Q: The target is a BON domain-containing protein from Myxococcia.

Target sequence: MMHLDRPYEFDDDEARTRLRALADYWHAKHGIAATWTEDEVTLSGRVKGVKFEGRVQIGGGHVKAEVKAGFLAEKLGGRHYVQRKLDDYLDPAKTIEALQARVPR

Starting antibody Fv: VH: QVQLVESGGGVVQPGRSLRLSCAASGFLVDYFKMHWVRQAPGKGLEWVALIRPIPDKKYYADSVKGRFTISRDNSKNTVYLQVNTLRAEDTALYYCARAAYRRARPRGIWFDYWGQGTLVTVSS VL: QSVLTQPPSVSAAPGQMVTISCSGSSSNIGRYGVSWYQHLPGTAPKLLIYDDSKRPSGIPDRFSGSKSGTSVTLGITGLQTGDEADYYCGTARKGDKRAVFGGGTKLTVL

This is the structural model for those sequences.
């Protein structure tokens, strides 16, 4: 179980939209499904046959993620990958348009 | 090249309905807060409605609440305003506008892109 | 539902400067960032100033904005005939959910 906590300075709506772009990127690239509520997204899918589950809470200036991945995915640096994606998508220097454009097709 | 193009206006009698459309290009409408703003003849700008990207919530000016419905179709990249039970005071040029995202405090709202508007005329 | 108050019109000669005021309350201008829009008849409104004093890319620095308490001012220097337009201030109320606008100011360039 990976636990990540990434603060942000912009409002919660911007944070949700940025995570929407990341979820859309993962959906297009890996087939990961996302289910949204107002302050939470649940991620699920398979990456190279391994079950992946995540729960991400957004609010109060923080993105808090709990991610379950298979043993092999964690060995392949999955925490560092997820942390880098959160840092990248929550970087205020990145525009919403640029993040959105990363989604294949 | 962000662009917003409104359509669906026309001349209608009081009590009738229209559906206004705002076709967007250069961005995806479901990533942005999208608004309708109107301008009655000889008057200033009046905010009408908002649809948020996530969560998908809708907000209305008191003058139109219960009569107007904002919606979007992400497959067509289009925002709609269903304008029902039209009254003479609803006569206006209706603009679609995109809210910019804020980077820092204080909080606020401003519109970085607008369409050219679609005219609704309610006359007897 | 605060109404923002602007003068109905201002005028000046080409090359001169003009200011346009916008007055509100502690529940709108005193609390939230203010934007200014240029509206040329027959065109879309155009954002000139956001967050009280910031200019978007492509807006020349002869357009400026300032805030004092519950009032804001748009300044335009080096007036050109193409600046003849309606100018609106706008801000939020109830956070980022609802916008309010001033009544607009018609700028006439002699």
């Amino acid at each position: 179980m990976m636990h990540l906590d990434r603060p942000y300075e912009f409002d919660d709506d911007e944070a949700r939209t940025r995570l929407r772009a990341l979820a859309d990127y993962w959906h297009a690239k890996h087939g990961i499904a996302a289910t949204w509520t107002e302050d939470e997204v649940t991620l699920s899918g398979r990456v190279k046959g391994v079950k992946f589950e995540g729960r991400v809470q957004i609010g109060g200036g923080h993105v808090k993620a709990e991610v379950k991945a298979g043993f092999l995915a964690e060995k392949l640096g999955g925490r560092h990958y997820v942390q880098r994606k959160l840092d990248d998508y929550l970087d205020p220097a990145k525009t919403i348009e640029a993040l959105q454009a990363r989604v294949p097709r | 090249q962000v662009q917003l193009v409104e359509s669906g206006g026309g001349v209608v009698q009081p009590g009738r309905s229209l559906r206004l459309s705002c076709a967007a290009s250069g961005f995806l409408v479901d990533y942005f807060k999208m608004h309708w703003v109107r301008q009655a003849p000889g008057k200033g700008l009046e905010w009408v409605a908002l649809i948020r990207p996530i969560p998908d919530k809708k907000y209305y000016a008191d003058s139109v609440k219960g009569r107007f419905t904002i919606s979007r179709d992400n497959s067509k990249n289009t925002v709609y305003l269903q304008v029902n039970t039209l009254r003479a005071e609803d006569t206006a040029l209706y603009y679609c506008a995109r809210a910019a995202y804020r980077r820092a405090r204080p909080r606020g709202i401003w519109f970085d892109y607008w369409g050219q508007g679609t005219l609704v005329t309610v006359s007897s | 539902q605060s109404v923002l108050t602007q003068p109905p019109s201002v005028s000046a000669a080409p090359g001169q400067m003009v200011t346009i005021s916008c007055s509100g309350s502690s529940s709108n201008i005193g609390r939230y960032g203010v934007s200014w829009y240029q509206h040329l008849p027959g065109t879309a409104p155009k954002l000139l100033i956001y967050d009280d004093s910031k200019r978007p890319s492509g807006i020349p620095d002869r357009f400026s904005g300032s805030k004092s308490g519950t009032s804001v001012t748009l300044g335009i220097t080096g007036l050109q005939t193409g600046d003849e337009a309606d100018y609106y201030c706008g801000t939020a109320r109830k956070g980022d959910k609802r916008a309010v606008f001033g009544g607009g100011t018609k700028l006439t360039v002699l």

A: All structures and binding effects here are computational predictions rather than experimental measurements.

Q: Numbering each chain sequentially, the first design has heavy Y31D and F32Y. Y31 packs against target T17, R20, A21, I96 and Q100 and hydrogen-bonds to D24; F32 rests on target I96 and E97. Is the pair a help, a hindrance, or neither?

A: A large hindrance to predicted binding. No reliable pose emerges. Aspartate probably sacrifices the ring's broad packing and repels target D24, though either mutation could contribute.

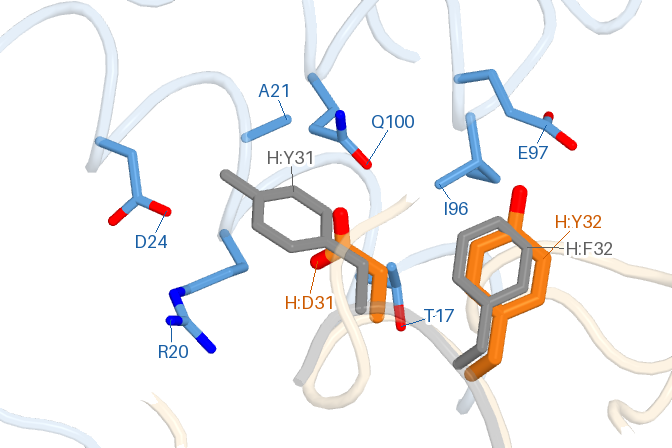
Heavy Y31D and F32Y, laid onto the earlier pose near target R20, D24, I96 and E97, with old side chains gray, new ones orange and target residues blue. Only one of the repeated predictions is pictured each time, with dashes for its possible hydrogen bonds; the text counts only contacts that most of the models share.

Q: Heavy K57 forms a salt bridge with target E38. Is K57L expected to enhance or reduce affinity?

A: It is expected to reduce it. The pose is uncertain, but leucine has no charge to pair with E38, a likely cost.

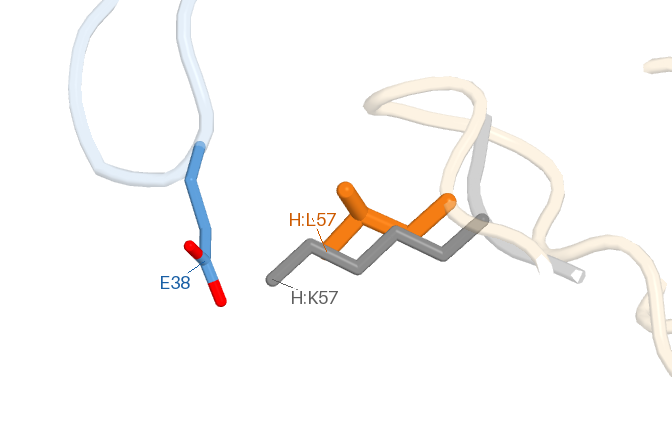
Heavy K57L beside target E38.

Q: Heavy R98 pairs with target E97. Is binding preserved, improved, or reduced following R98H?

A: Reduced, the prediction says, with no dependable pose. Histidine, shorter and mostly neutral, probably cannot sustain the salt bridge.

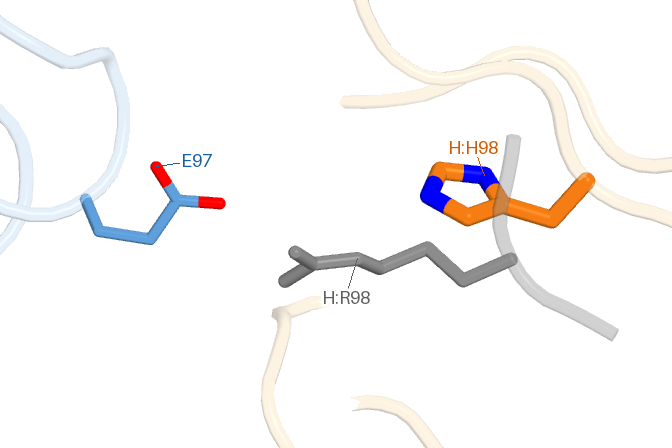
Heavy R98H beside target E97.

Q: Heavy R52 salt-bridges target D13, while heavy Y101 lies against target E14, T17 and I96, hydrogen-bonding to T17. Say whether R52K with Y101Q hurts or helps.

A: It hurts modelled binding, and the new contacts are unresolved. Lysine keeps the charge whereas glutamine lacks the ring, so I suspect Y101Q, though neither is isolated.

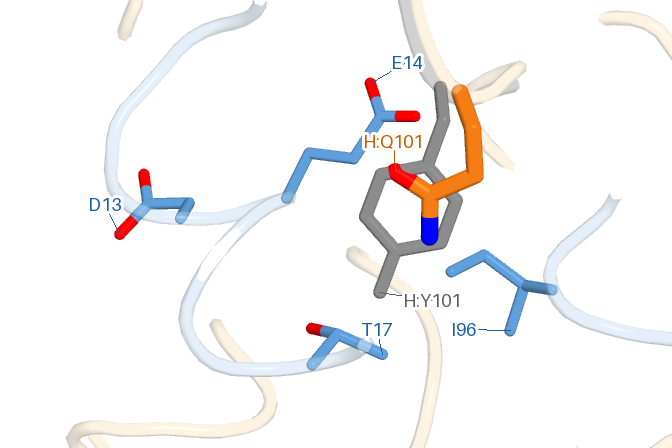
Heavy Y101Q among target D13, E14, T17 and I96.

Q: Heavy F32 touches target I96 and E97, and heavy P55 touches target E38. Does the design with F32L and P55M show enhanced affinity over the running best?

A: No, predicted affinity is greatly diminished. Losing the aromatic face or proline's rigidity could matter, but there is no trustworthy pose to consult.

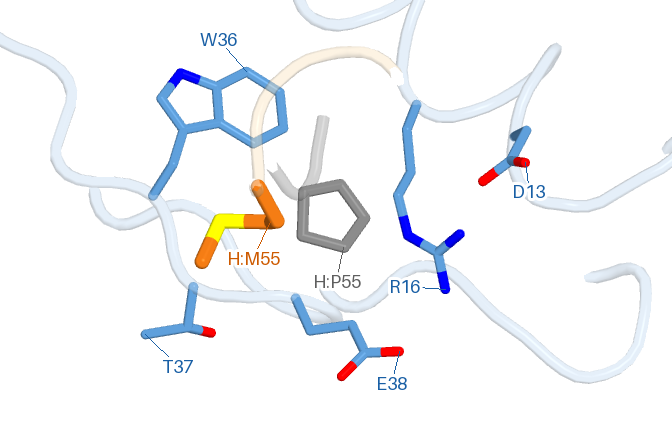
Heavy P55M near target W36, T37 and E38.

Q: Light D96 has no consistent target contact. What is your verdict on D96Y?

A: A hindrance, as computed. The complex has no clear arrangement, and contacts don't explain the loss.

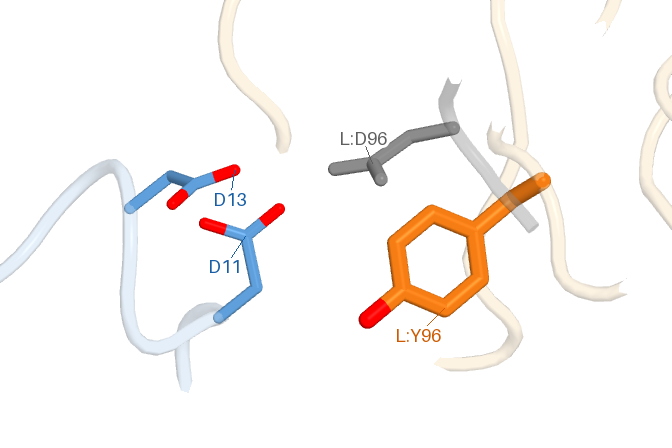
Light D96Y with target D11 and D13.

Q: Heavy L28 packs against target Q100 and hydrogen-bonds to it through its own backbone. Should L28R be affinity-enhancing or affinity-reducing?

A: It is expected to be enhancing, and becomes the running best. Arginine keeps those contacts, hydrogen-bonds to the backbone of target Q100 and V103, and lies against target R105. The added reach apparently outweighs the like charge nearby.

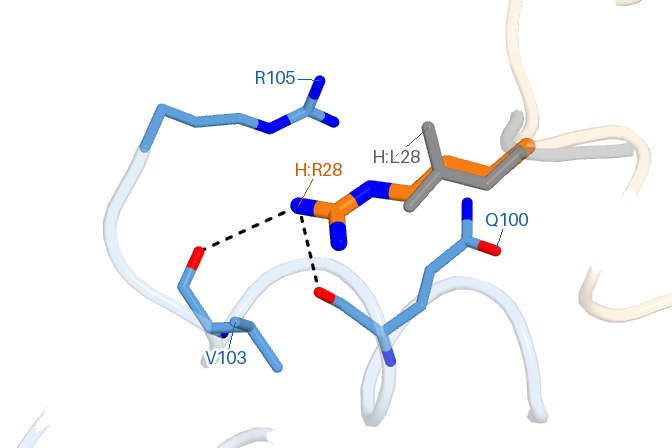
Heavy L28R with target Q100, V103 and R105.

Q: Heavy R103 rests on target P92 and hydrogen-bonds to its backbone; heavy R105 bonds to the backbone of target E9. How does binding fare following heavy R103S and R105K?

A: It improves in the prediction, and both mutations carry forward. Serine only grazes target E9, F10, E14 and P92, lysine packs against E9, and heavy R28 stops packing against target R105. These contacts don't readily explain the gain.

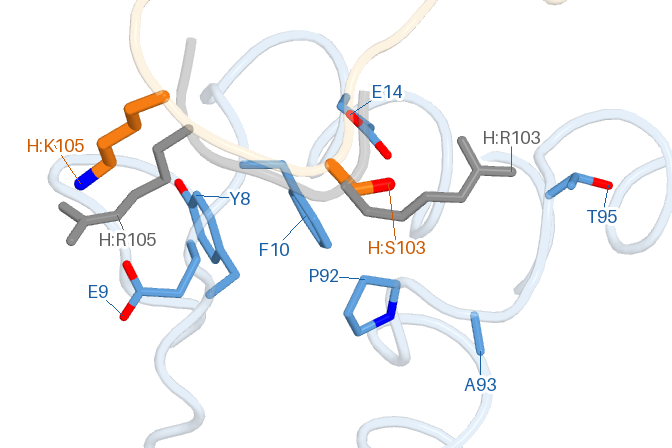
Heavy R103S and R105K near target E9, F10, E14 and P92.

Q: Heavy Y101 sits on target E14, T17 and I96, and heavy R107 on target D11. Does Y101E with R107Q hurt or help?

A: It hurts predicted binding badly, leaving no credible pose. The pair removes a ring and makes the loop more negative beside acidic target residues, and either effect may contribute.

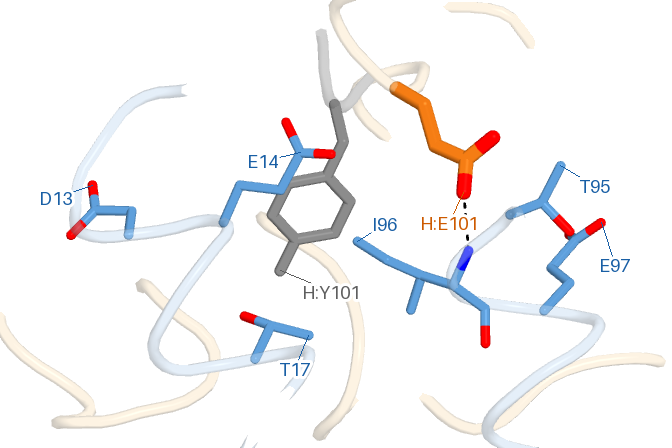
Heavy Y101E among target D13, E14, T17 and I96.

Q: Heavy F27 skims target E97 and Q100; heavy D30 holds target R20 by a salt bridge and a backbone hydrogen bond. Does F27R with D30S enhance affinity over the running best?

A: No, computed affinity falls sharply. Heavy R27 brushes E97, while S30 keeps the backbone bond and adds a hydrogen bond to Q100. Heavy P53 gains a backbone bond to R20, but heavy R28 loses its Q100 packing. That loss and the missing salt bridge plausibly outweigh the new bonds.

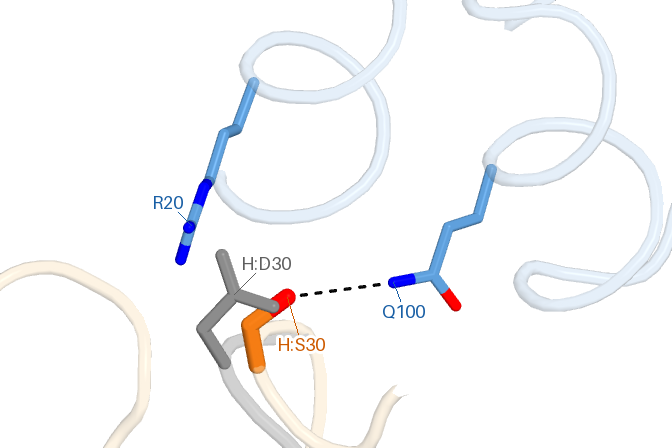
Heavy D30S with target R20 and Q100.

Q: Heavy P55 leans on target E38. Is P55L a help, a hindrance, or neither?

A: A predicted help, and it joins the running best. Leucine spreads across target W36, T37 and E38, probably covering the end of that strand better. Methionine came paired with F32L, so its own merit here is unknown.

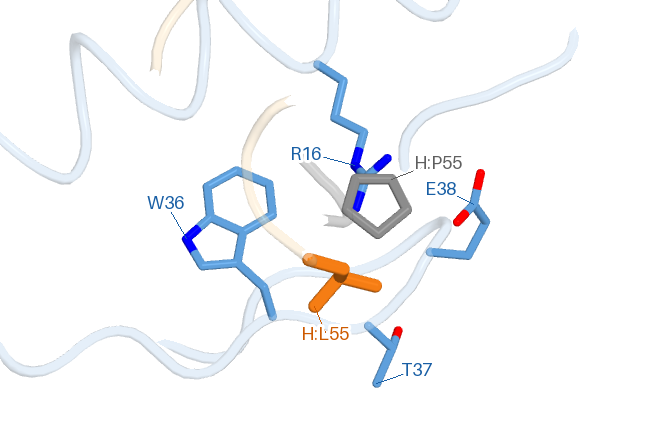
Heavy P55L with target R16, W36, T37 and E38.

Q: Heavy F27 lightly contacts target E97 and Q100, and heavy S103 has no stable partner. Do you expect F27G with S103T to enhance or reduce affinity?

A: I expect a large reduction. Glycine grazes Q100, and threonine skims target E9, F10 and E14. Heavy R28 loses its hydrogen bonds to target Q100 and V103 and nears the positive R20. Both designs replacing F27 disturb R28, so the ring may brace that loop, though neither isolates it.

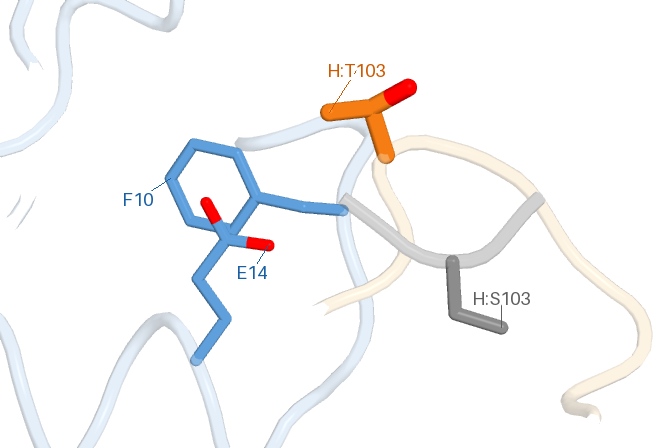
Heavy S103T near target F10 and E14, with the old binder laid onto the new pose.

Q: Heavy Y31 spans target T17, R20, A21, I96 and Q100 and bonds to D24. Is binding preserved, improved, or reduced following Y31L alone?

A: Greatly reduced, as modelled, with no settled pose. Hydrophobicity alone seems insufficient, since leucine lacks both the flat ring and the hydroxyl.

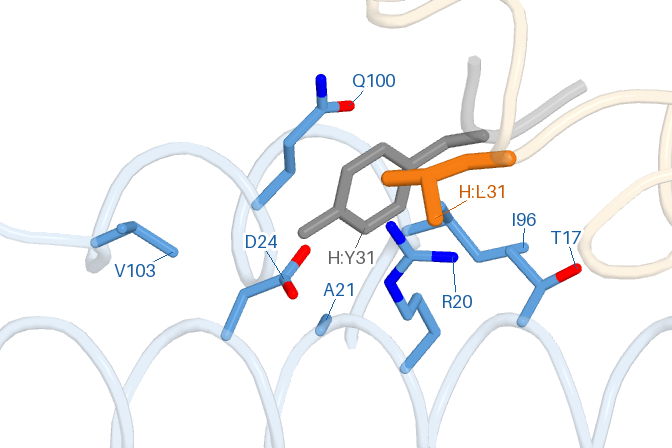
Heavy Y31L among target T17, R20, D24, I96 and Q100.

Q: Heavy L55 covers target W36, T37 and E38. Say whether L55I hurts or helps.

A: It hurts predicted binding. Isoleucine trades target W36 for R16. Contacts shift elsewhere too: heavy R28 gains a salt bridge to target D24 but loses its V103 bond, and heavy D30 loses its backbone bond to target R20. Branching nearer the backbone may fit less well.

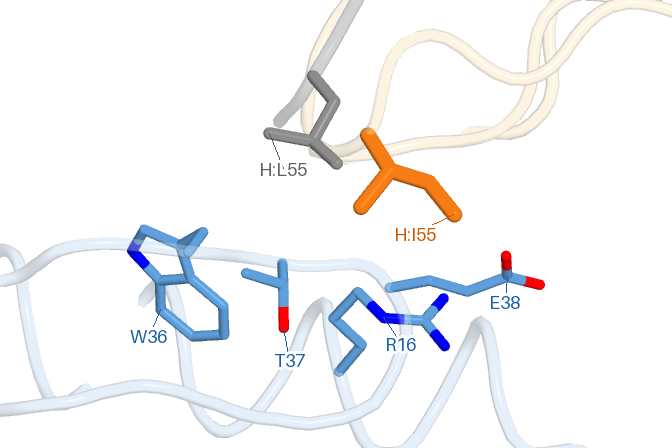
Heavy L55I with target R16, W36, T37 and E38.

Q: Heavy R28 packs and hydrogen-bonds with target Q100 and V103; heavy R52 now bridges target D13 and E38, close to R16. Does R28W with R52K show enhanced affinity over the running best?

A: Yes, predicted affinity is enhanced, and both carry forward. Tryptophan keeps the backbone bond to Q100 and packs against target Q100 and R105, while lysine retains the D13 bridge. Heavy D112 comes near the like-charged target E97. Aromatic packing and less repulsion from R16 may both help, but the credit cannot be divided.

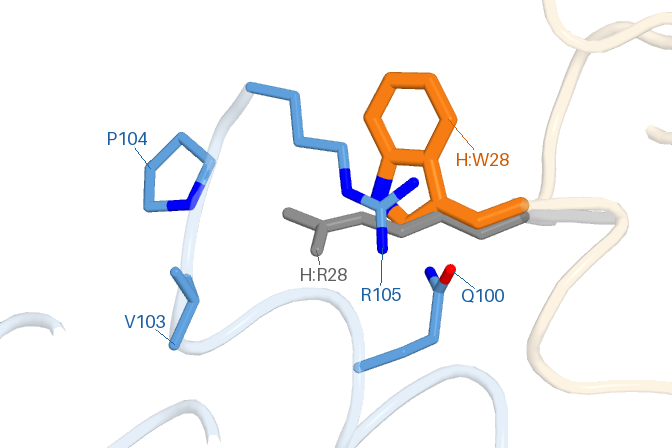
Heavy R28W with target Q100, V103, P104 and R105.

Q: Heavy Y31 lies across the target helices bearing R20 and Q100, bonding to D24. Could you give me your verdict on Y31H?

A: A major hindrance in the prediction. Histidine hydrogen-bonds to target D24 and R105 but packs only against R20 and Q100, and heavy D30 loses its backbone bond to R20. Tyrosine's wider coverage of target T17, A21 and I96 therefore seems important.

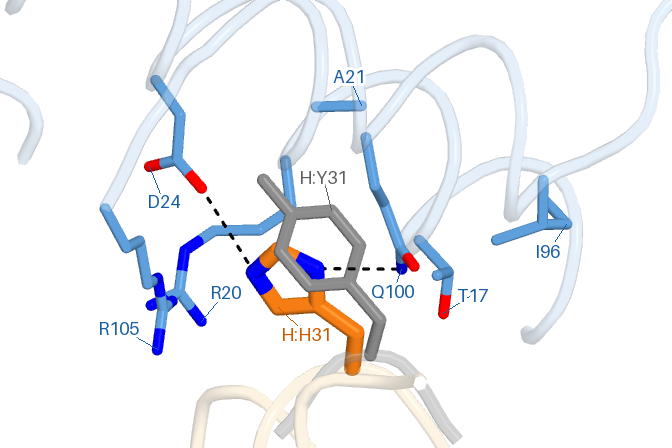
Heavy Y31H among target R20, D24, Q100 and R105.

Q: Heavy R98 salt-bridges target E97, and the backbone of heavy R102 bonds to target E14. Is R98Y with R102Y expected to be enhancing or reducing?

A: Expected to be strongly reducing. The tyrosines scarcely reach those partners, and the hydrogen bonds from heavy W28 to target Q100 and heavy Y101 to target T17 vanish. The lost salt bridge probably contributes, as with R98H.

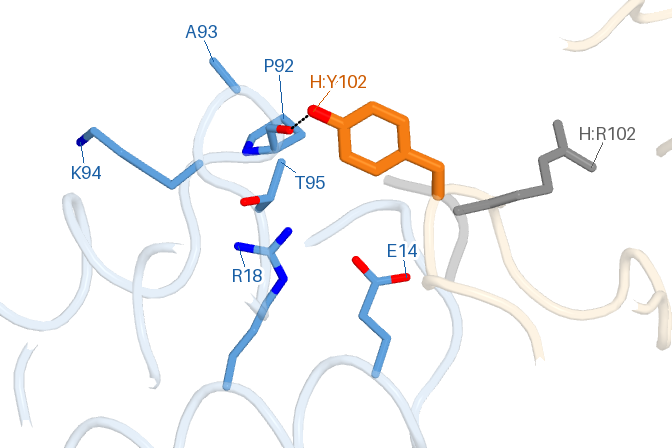
Heavy R102Y near target E14, R18 and P92.

Q: Heavy I54 nestles against target R16, R20 and W36. Is binding preserved, improved, or reduced following I54V?

A: Roughly preserved, as computed, so the running best keeps isoleucine. Valine reaches the same residues, suggesting the extra carbon matters little. Heavy K52 gains packing against target D13, while heavy Y31 loses it against target I96.

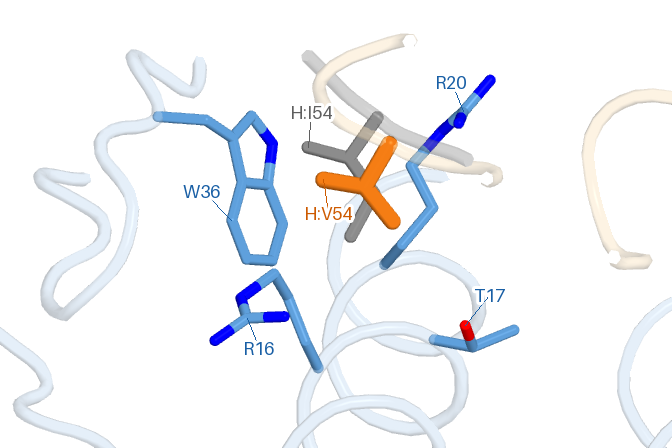
Heavy I54V with target R16, T17, R20 and W36.

Q: Which design is best overall?

A: The one carrying heavy L28W, R52K, P55L, R103S and R105K. It is predicted to bind far better than the start, with a confidently modelled interface.

Its sequence: VH: QVQLVESGGGVVQPGRSLRLSCAASGFWVDYFKMHWVRQAPGKGLEWVALIKPILDKKYYADSVKGRFTISRDNSKNTVYLQVNTLRAEDTALYYCARAAYRSAKPRGIWFDYWGQGTLVTVSS VL: QSVLTQPPSVSAAPGQMVTISCSGSSSNIGRYGVSWYQHLPGTAPKLLIYDDSKRPSGIPDRFSGSKSGTSVTLGITGLQTGDEADYYCGTARKGDKRAVFGGGTKLTVL

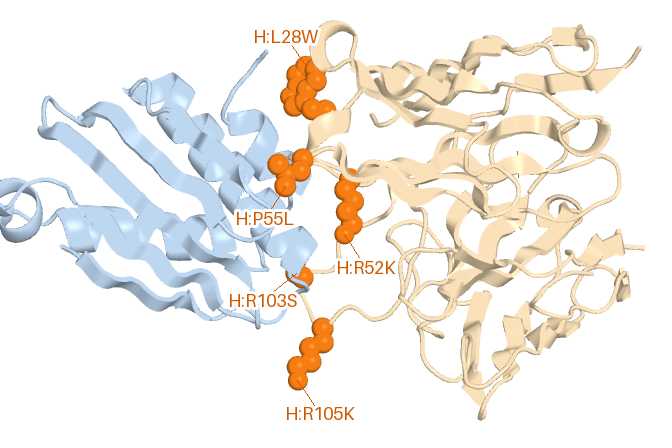
The whole final complex, with the target pale blue, the binder pale orange and side chains that differ from the start as orange spheres.

Q: What does this target want from a binder?

A: The predictions favor aromatic rings against its helices, most clearly tyrosine at heavy 31, and probably heavy W28, F32 and Y101, whose evidence comes from paired mutations. Near target W36, they favor leucine at heavy 55 and isoleucine or valine at heavy 54.

Around that packing they favor complementary charges: heavy K33 and lysine or arginine at heavy 52 for target D13, heavy K57 for target E38, heavy R98 for target E97, and heavy D30 for target R20 and R105. Heavy S103 and K105 are favored as a pair, and in the final model they hydrogen-bond to the backbone of target P92 and E9.

They argue against shrinking heavy Y31, neutralizing those salt-bridging residues, or placing acids beside the target's acidic patches. Heavy F27 and light D96 also look worth keeping, despite having little contact with the target.